# An antibody against a helix-turn-helix protein, residue by residue

The target, a DNA-binding helix-turn-helix protein from Lentilactobacillus (possibly one domain of it): MEKISLNEVLAENILIRSQRLGLNLTGLIKKSGLSRNSLSYIRNGHARKIAFLTLEKIAQALECEPYELLKPVDF

The starting antibody Fv: VH: EVQLVESGGGLVQPGRSLRLSCAASGFTFREHNMHWVRQAPGKGLEWVSGISFFGFRKGYADSVKGRFTISRDNAKNSLYLQMNSLRAEDTALYYCAKDRNYGPDSRHVFDVWGQGTMVTVSS VL: DIQMTQSPSSVSASVGDRVTITCRATQGIGKGLAWYQQKPGKAPKLLIYAADNLESGVPSRFSGSGSGTDFTLTISSLQPEDFATYYCQQSDYVPLTFGGGTKVEIK

This is the structural model for those sequences.
Amino acid sequence: MEKISLNEVLAENILIRSQRLGLNLTGLIKKSGLSRNSLSYIRNGHARKIAFLTLEKIAQALECEPYELLKPVDF
Amino acid sequence: EVQLVESGGGLVQPGRSLRLSCAASGFTFREHNMHWVRQAPGKGLEWVSGISFFGFRKGYADSVKGRFTISRDNAKNSLYLQMNSLRAEDTALYYCAKDRNYGPDSRHVFDVWGQGTMVTVSS
Amino acid sequence: DIQMTQSPSSVSASVGDRVTITCRATQGIGKGLAWYQQKPGKAPKLLIYAADNLESGVPSRFSGSGSGTDFTLTISSLQPEDFATYYCQQSDYVPLTFGGGTKVEIK
């Protein structure tokens, strides 16, 4: 049985969805309005907490619903 | 220089196990999907397995499902393939492959390959 | 599963010839196709990704075209170093699948 780490699921979603849209970190910063440090930390799987507004900003930038970022993307 | 170095191959009897390793260098390992691709002597290429950035998503060819397990250790820049219940048809050169990841038009393209490690399954 | 069919399985050609290799998918794959070159005793080398994008360092005599189900790799003027086996690979649907290969040989 494989345990799910939500911070790493979120990080994978961000990386995969950014790659599909052709967004690098700089593009994601601009589109989301989040700081480089914050996005870097979340994107590397290090974040232990995330504000609802932060999740919404990431989802908007990645053109998906916030809940989709917490569900593993098919390989 | 991007480098992938496979190890752990050898000659084993059917039913036995082997564990392959791939040491990666020259790129940010945790930002790339990684794959195993095999080639039986004198035959074509066959995708075996792939693993996502943090290992939550894995894929397997039907021929190896339930017998092979892919894993990665991002702290060690290493990819692994645990091969159980080996059969003669698993005999092949096993390549470690780096996924390019990028692009709206492609999902899994292998831009760097190792030189492979030979697995021979024979009585 | 998406099967990839390459034609021809082999071709004999001379230096300077134009060589065309085709690859057909059993289902539409958009532009999700890559081409690899493999020389004896060596690992495969990526030539083309996303159907028509040339990988860095690959000579411009190589080109790719197609979308959907039908794809083509073209070598405009065959060089001695191009005698090899070529594989297509669909890149978008698990399980990932390769074509059977096309061996390009000296005439």
């Amino acid at each position: 049985m494989e345990k799910i780490s939500l911070n790493e699921v979120l990080a994978e979603n961000i990386l995969i969805r950014s790659q599909r849209l052709g967004l690098n970190l700089t593009g994601l910063i601009k589109k989301s309005g989040l700081s480089r440090n914050s996005l870097s930390y979340i994107r590397n799987g290090h974040a232990r907490k995330i504000a609802f507004l932060t999740l919404e900003k990431i989802a908007q930038a990645l053109e998906c619903e916030p809940y989709e970022l917490l569900k593993p993307v098919d390989f | 220089e991007v480098q992938l170095v496979e190890s752990g191959g050898g000659l084993v009897q059917p039913g036995r196990s082997l564990r392959l390793s791939c040491a990666a260098s020259g790129f940010t390992f945790r930002e790339h999907n990684m794959h195993w691709v095999r080639q039986a002597p004198g035959k074509g290429l066959e995708w075996v397995s792939g693993i996502s950035f943090f290992g939550f998503r894995k894929g397997y060819a039907d021929s190896v499902k339930g017998r092979f397990t892919i894993s990665r250790d991002n702290a060690k820049n290493s990819l692994y393939l645990q091969m159980n219940s080996l059969r003669a048809e698993d005999t092949a050169l096993y390549y470690c492959a780096k996924d390019r990841n990028y692009g709206p038009d492609s999902r899994h393209v292998f831009d760097v390959w190792g030189q492979g490690t030979m697995v021979t399954v024979s009585s | 599963d998406i099967q990839m069919t390459q034609s021809p399985s082999s071709v004999s050609a001379s230096v300077g010839d134009r060589v065309t290799i085709t690859c057909r998918a059993t289902q539409g794959i958009g532009k999700g196709l890559a081409w690899y070159q493999q020389k004896p005793g060596k690992a495969p080398k990526l030539l083309i990704y996303a159907a028509d994008n040339l990988e860095s360092g690959v000579p411009s005599r190589f080109s790719g075209s197609g979308s959907g189900t039908d794809f083509t790799l073209t070598i405009s003027s065959l060089q001695p170093e191009d005698f090899a086996t070529y594989y297509c690979q669909q890149s978008d649907y698990v399980p990932l699948t390769f074509g059977g290969g096309t061996k390009v040989e000296i005439k």

The site centered on a target helix bearing E8, E12, L15, I16, Q19 and R20, with R43, N44 and the C-terminal D74 and F75 nearby. Heavy-chain F53, F54 and F56 lay against the helix, while heavy-chain N33, H35, S52, R57 and H108 and light-chain V94 surrounded target F75. Numbering is sequential along each chain.

Nothing was tested at the bench: all structures and effects on binding are a model's predictions. Each variant was built on, and compared with, the best design so far, called the working design.

## CDR-H1 and CDR-H2, from helix to tail

Heavy-chain R30H and R57P together gave a better predicted binder, which became the working design. R30 had only grazed target N44, whereas H30 hydrogen-bonded to it. P57 gave up the arginine's salt bridge with target D74 and packed against D74 and F75. Either mutation could have supplied the gain, but that salt bridge was evidently dispensable.

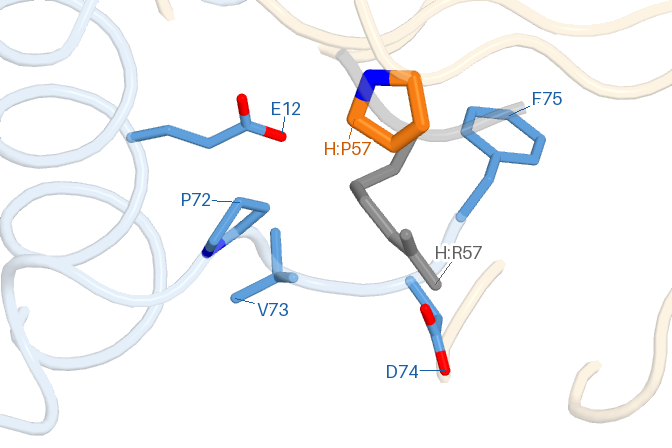
Heavy-chain R57P near target D74 and F75, with the old side chain gray, the new one orange and target residues blue. In every panel, a dashed line is a polar contact in that particular model; only those that persist from model to model count as bonds in the text.

Heavy-chain F53H left the modelled interaction about the same and was not kept. Like the phenylalanine, this CDR-H2 histidine packed on target E12, L15 and I16, and it added hydrogen bonds to E12 and Q19. Polar groups must shed water to make such bonds, which may have cancelled the benefit.

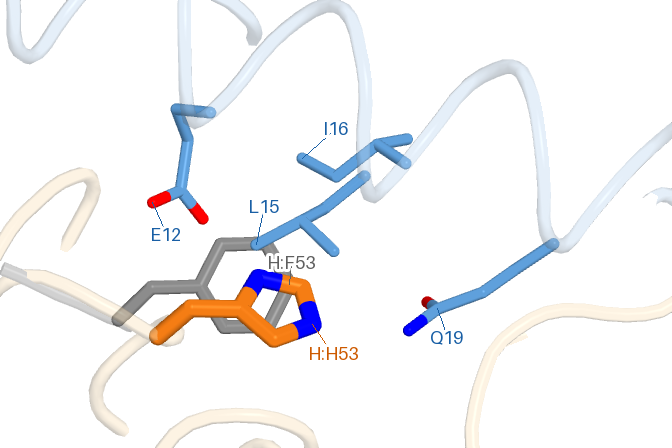
Heavy-chain F53H with target E12, L15, I16 and Q19.

The heavy-chain pair E31R and P57D was strongly disfavored by the calculation and was dropped. The model could no longer place the antibody reliably. E31 had formed a salt bridge with target R43, and P57 had rested on D74. Both replacements would put like charges together, a plausible cause, though their effects could not be separated.

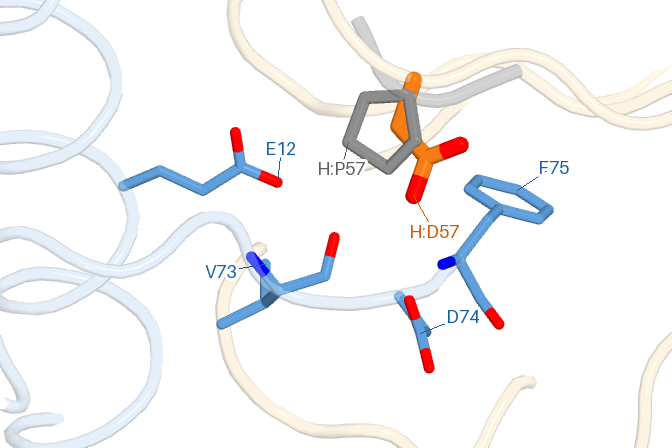
Heavy-chain P57D, laid onto the earlier design's pose, near target E12, V73, D74 and F75.

With heavy-chain N33A, the modelled interaction got stronger, and the mutation joined the working design. In CDR-H1, N33 had packed on target F75, which the alanine only brushed. Heavy-chain Y102 also gained a backbone hydrogen bond to target Q19. A small nonpolar group may suit the edge of an aromatic ring better than an amide does.

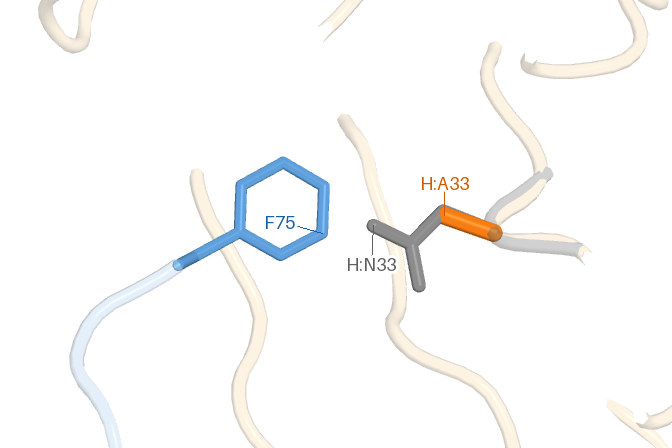
Heavy-chain N33A beside target F75.

Combining heavy-chain F53H and F54Y made little predicted difference, so the working design stood. H53 again hydrogen-bonded to target E12 and Q19. Y54 kept the phenylalanine's packing on E8, A11, E12, L15 and N44, adding hydrogen bonds to E12 and the backbone of R43 and N44. Heavy-chain Y102, however, lost its bond to Q19. The extra polar contacts brought no net gain.

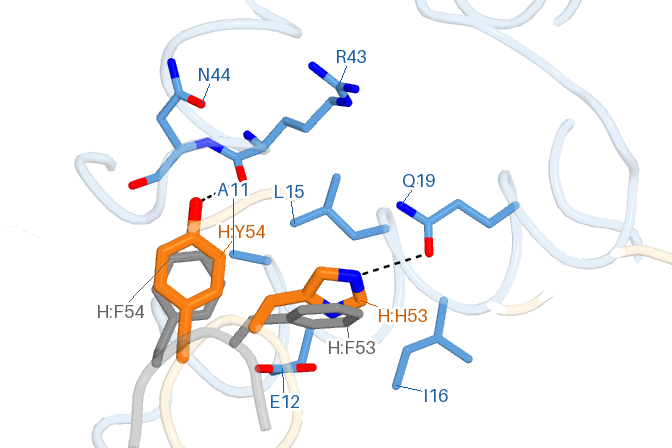
Heavy-chain F53H and F54Y with target E12, L15, Q19, R43 and N44.

## CDR-H3 and the flank of CDR-H2

Heavy-chain N101G was computed to be favorable and was carried forward. The asparagine had packed on target Q19, while the glycine hardly reached it, and heavy-chain F54 lost its packing on E12. The contacts do not explain the gain. Glycine allows unusual backbone angles, so it may have helped CDR-H3 settle against the helix.

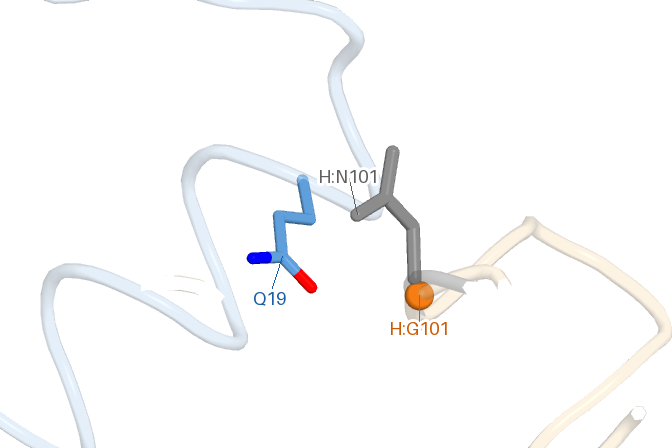
Heavy-chain N101G beside target Q19.

Heavy-chain Y102L with S106A made a much poorer predicted binder and was set aside. Y102 had packed across target I16, Q19 and R20, with a backbone hydrogen bond to Q19. The leucine lay on S18 and Q19 instead, and neighboring heavy-chain G103 lost its backbone bond to R20. Position 106 made only glancing contact before and after, making the tyrosine's loss the likelier cause.

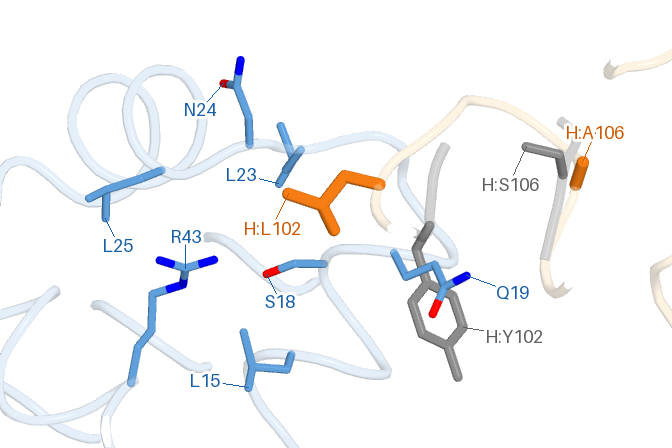
Heavy-chain Y102L and S106A near target L15, S18 and Q19, with the old binder laid onto the new pose.

The calculation heavily disfavored heavy-chain P57Q, and the proline stayed. The glutamine still packed on target D74 and F75 and even reached V73. Elsewhere, three heavy-chain packing contacts disappeared: A33 on F75, F54 on L15 and Y102 on Q19. With the surrounding residues as they were, removing proline's backbone constraint may have shifted how the loops sat.

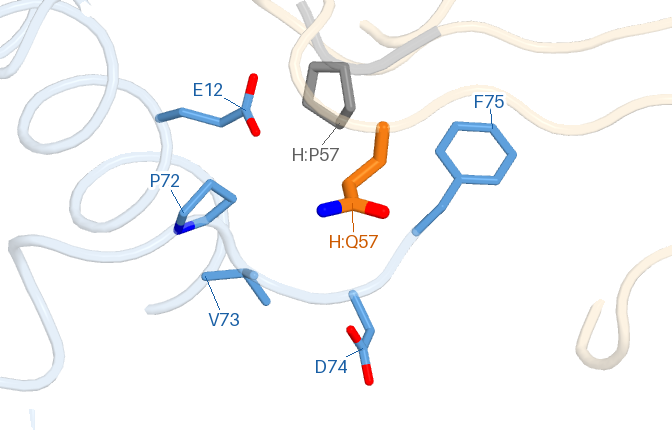
Heavy-chain P57Q with target E12, P72, V73, D74 and F75.

Heavy-chain K58T and D99E were computed to be roughly neutral together and were not adopted. K58, in CDR-H2, had formed a salt bridge with target E2, while the threonine merely skimmed F75. Position 99, in CDR-H3, had no lasting target contact with either side chain. The bridge may have been worth little, or new contacts, such as heavy-chain F56 on E2, compensated.

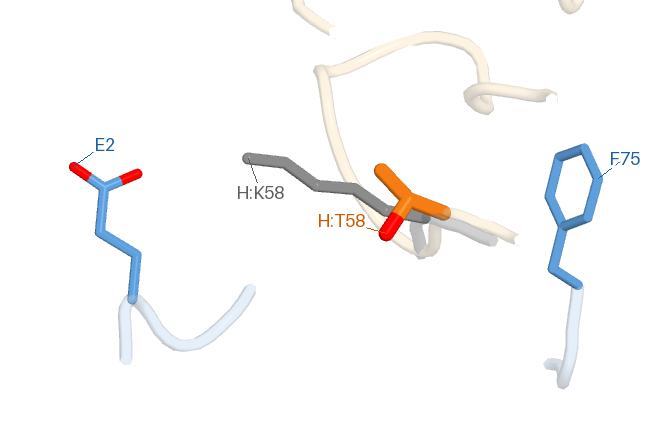
Heavy-chain K58T with target E2 and F75.

## The residues facing I16, Q19 and R20

Heavy-chain F53H, now in a design carrying A33 and G101, was computed to be unfavorable and was discarded. The histidine made its familiar hydrogen bonds to target E12 and Q19, but this time lost the phenylalanine's packing on I16. It had kept that contact in both neutral variants, suggesting that covering this hydrophobic residue mattered.

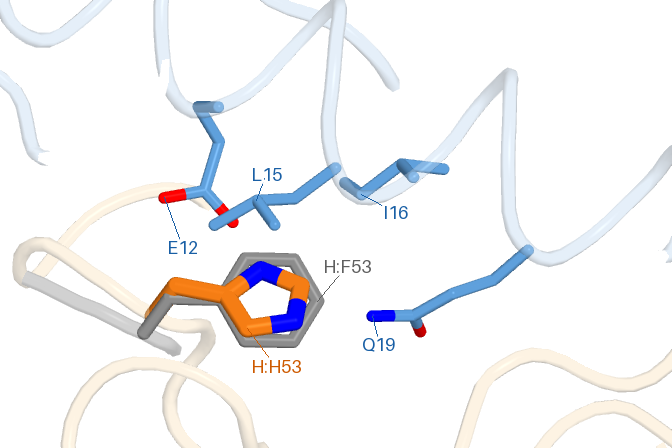
Heavy-chain F53H against target E12, L15, I16 and Q19.

Heavy-chain F53Y made the modelled interaction far weaker, so F53 remained. The tyrosine preserved packing on target E12, L15 and I16 and added a hydrogen bond to Q19, while heavy-chain Y102 stopped packing on Q19. The hydroxyl may have crowded the space between the loops, but the contacts hardly account for so large a drop.

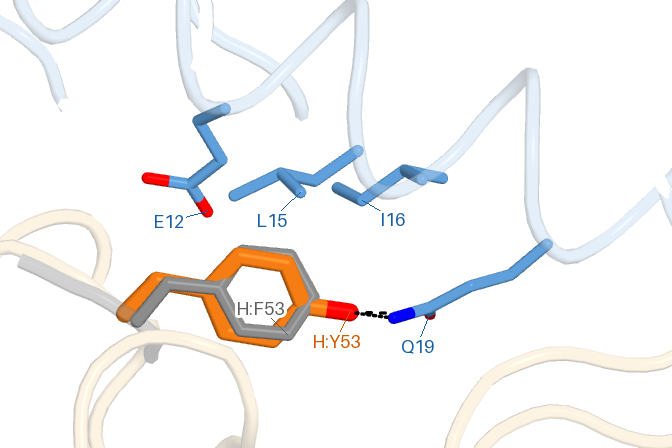
Heavy-chain F53Y with target E12, L15, I16 and Q19.

On its own, heavy-chain Y102L gave a far poorer predicted binder and was also dropped. The leucine packed only on target Q19, giving up I16, R20 and the backbone bond to Q19. Heavy-chain G103 again lost its bond to R20. This mutation was therefore damaging without S106A, perhaps because a branched side chain could not span the helix as the broad ring did.

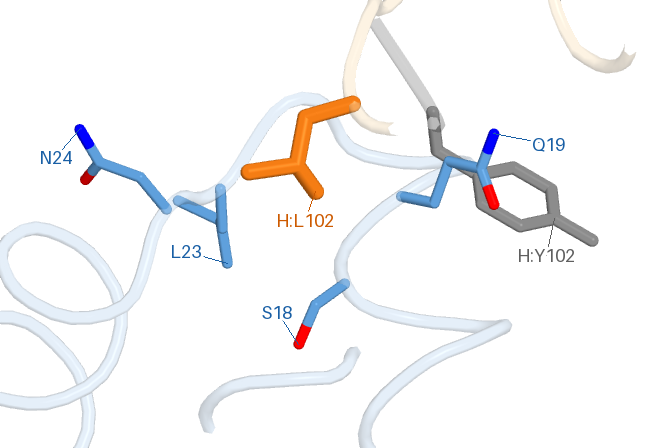
Heavy-chain Y102L near target S18, Q19, L23 and N24, with the old binder laid onto the new pose.

When heavy-chain G101Q and G103A were introduced together, the modelled interaction got weaker, and both glycines were retained. Q101 packed on target Q19, which the glycine had scarcely touched, but A103 lost the backbone hydrogen bond to R20. Side chains on either side of Y102 may restrict the loop's shape, though neither mutation was tested alone.

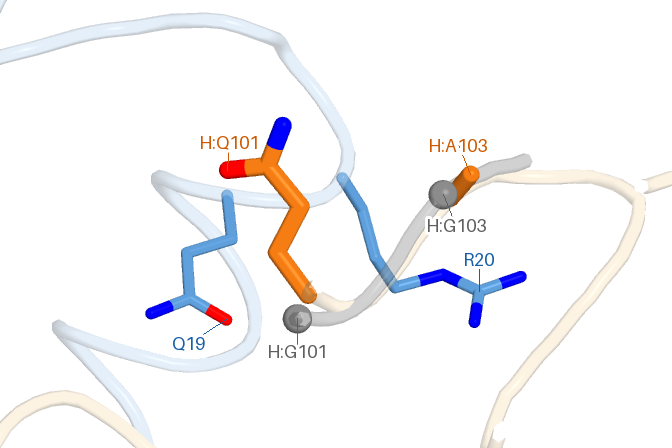
Heavy-chain G101Q and G103A with target Q19 and R20.

Pairing heavy-chain P57Q with Y102L was computed to be highly unfavorable, leaving the working design unchanged. Q57 again added target V73 to the proline's contacts with D74 and F75. L102 held on to I16 and Q19 but not R20, and heavy-chain F54 came away from L15 and N44. Each mutation had been costly alone, and neither offset the other.

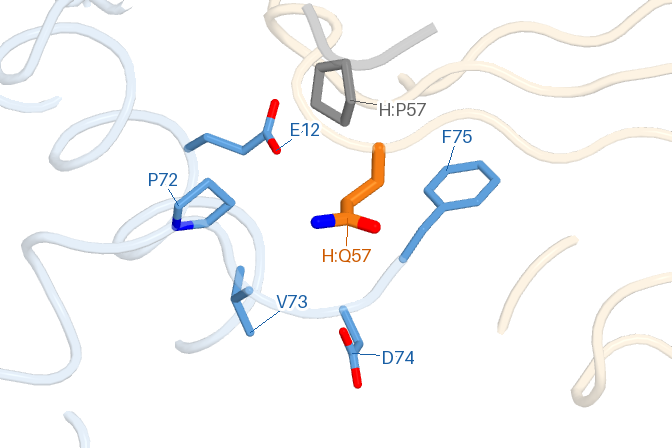
Heavy-chain P57Q near target P72, V73, D74 and F75.

Heavy-chain G101D with Y102H was a much poorer predicted binder and went no further. D101 gained packing on target Q19. H102 kept I16 and the backbone bond to Q19 but lost the tyrosine's packing on Q19 and R20, and heavy-chain G103 released R20. The blame cannot be divided, although every replacement of Y102 lost that position's packing on R20.

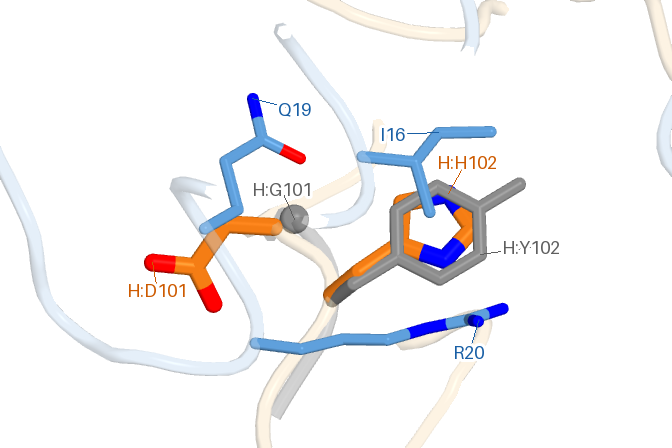
Heavy-chain G101D and Y102H with target I16, Q19 and R20.

## CDR-H2 beside E12

Heavy-chain F56V together with P57Q was favored by the calculation and became the working design. F56 had by then been packing only on target I4. The smaller valine nestled against E8, V9, E12 and P72 and made a backbone hydrogen bond to E12, as heavy-chain F53 and F54 now did too. Q57 kept the proline's contact with F75 but not D74.

Since P57Q alone had been strongly disfavored, F56V made the difference, probably by letting the loop sit closer to the helix. Whether valine would have helped beside proline was never tested.

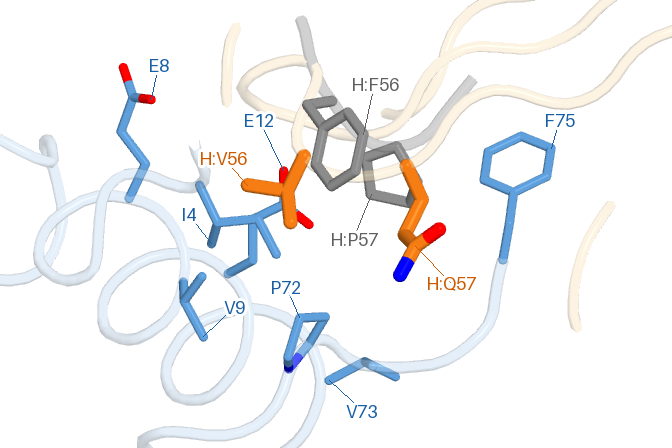
Heavy-chain F56V and P57Q with target I4, E8, V9, E12, P72 and F75.

## What the target wants

That variant was the best overall and a far better predicted binder than the start. It carried heavy-chain R30H, N33A, F56V, R57Q and N101G, with the light chain unchanged.

The final design: VH: EVQLVESGGGLVQPGRSLRLSCAASGFTFHEHAMHWVRQAPGKGLEWVSGISFFGVQKGYADSVKGRFTISRDNAKNSLYLQMNSLRAEDTALYYCAKDRGYGPDSRHVFDVWGQGTMVTVSS VL: DIQMTQSPSSVSASVGDRVTITCRATQGIGKGLAWYQQKPGKAPKLLIYAADNLESGVPSRFSGSGSGTDFTLTISSLQPEDFATYYCQQSDYVPLTFGGGTKVEIK

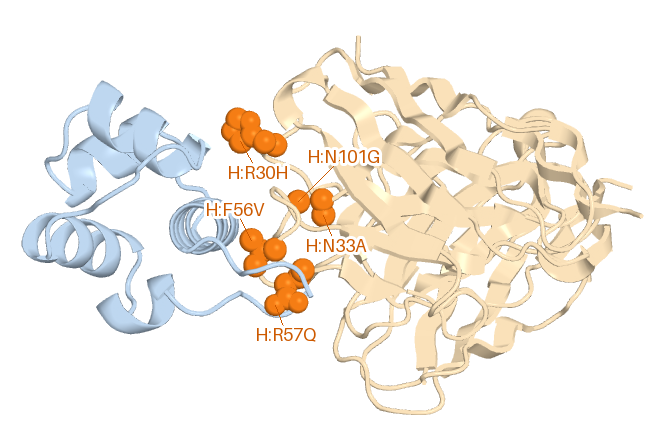
The whole final complex, with the target pale blue, the binder pale orange and side chains that differ from the start as orange spheres.

Along the target helix, the predictions favor aromatic cover: heavy-chain F53 over L15 and I16, F54 over E8, A11 and L15, and Y102 over I16 and R20, ideally flanked by glycines. They favor a compact valine at heavy-chain 56, at least beside Q57, with the CDR-H2 backbone hydrogen-bonding to target E12.

Around target F75, they favor a small alanine at heavy-chain 33, alongside heavy-chain H35, S52 and H108 and light-chain V94, which were never varied. Heavy-chain H30 and E31 offered polar partners to target N44 and R43, though neither contribution was isolated.

The predictions argue against polar rings at heavy-chain 53, leucine at 102, and glutamine at 57 while 56 is still phenylalanine. They also caution against like charges facing target R43 and D74. On this surface, they favor side chains that fit closely over those that merely add a hydrogen bond.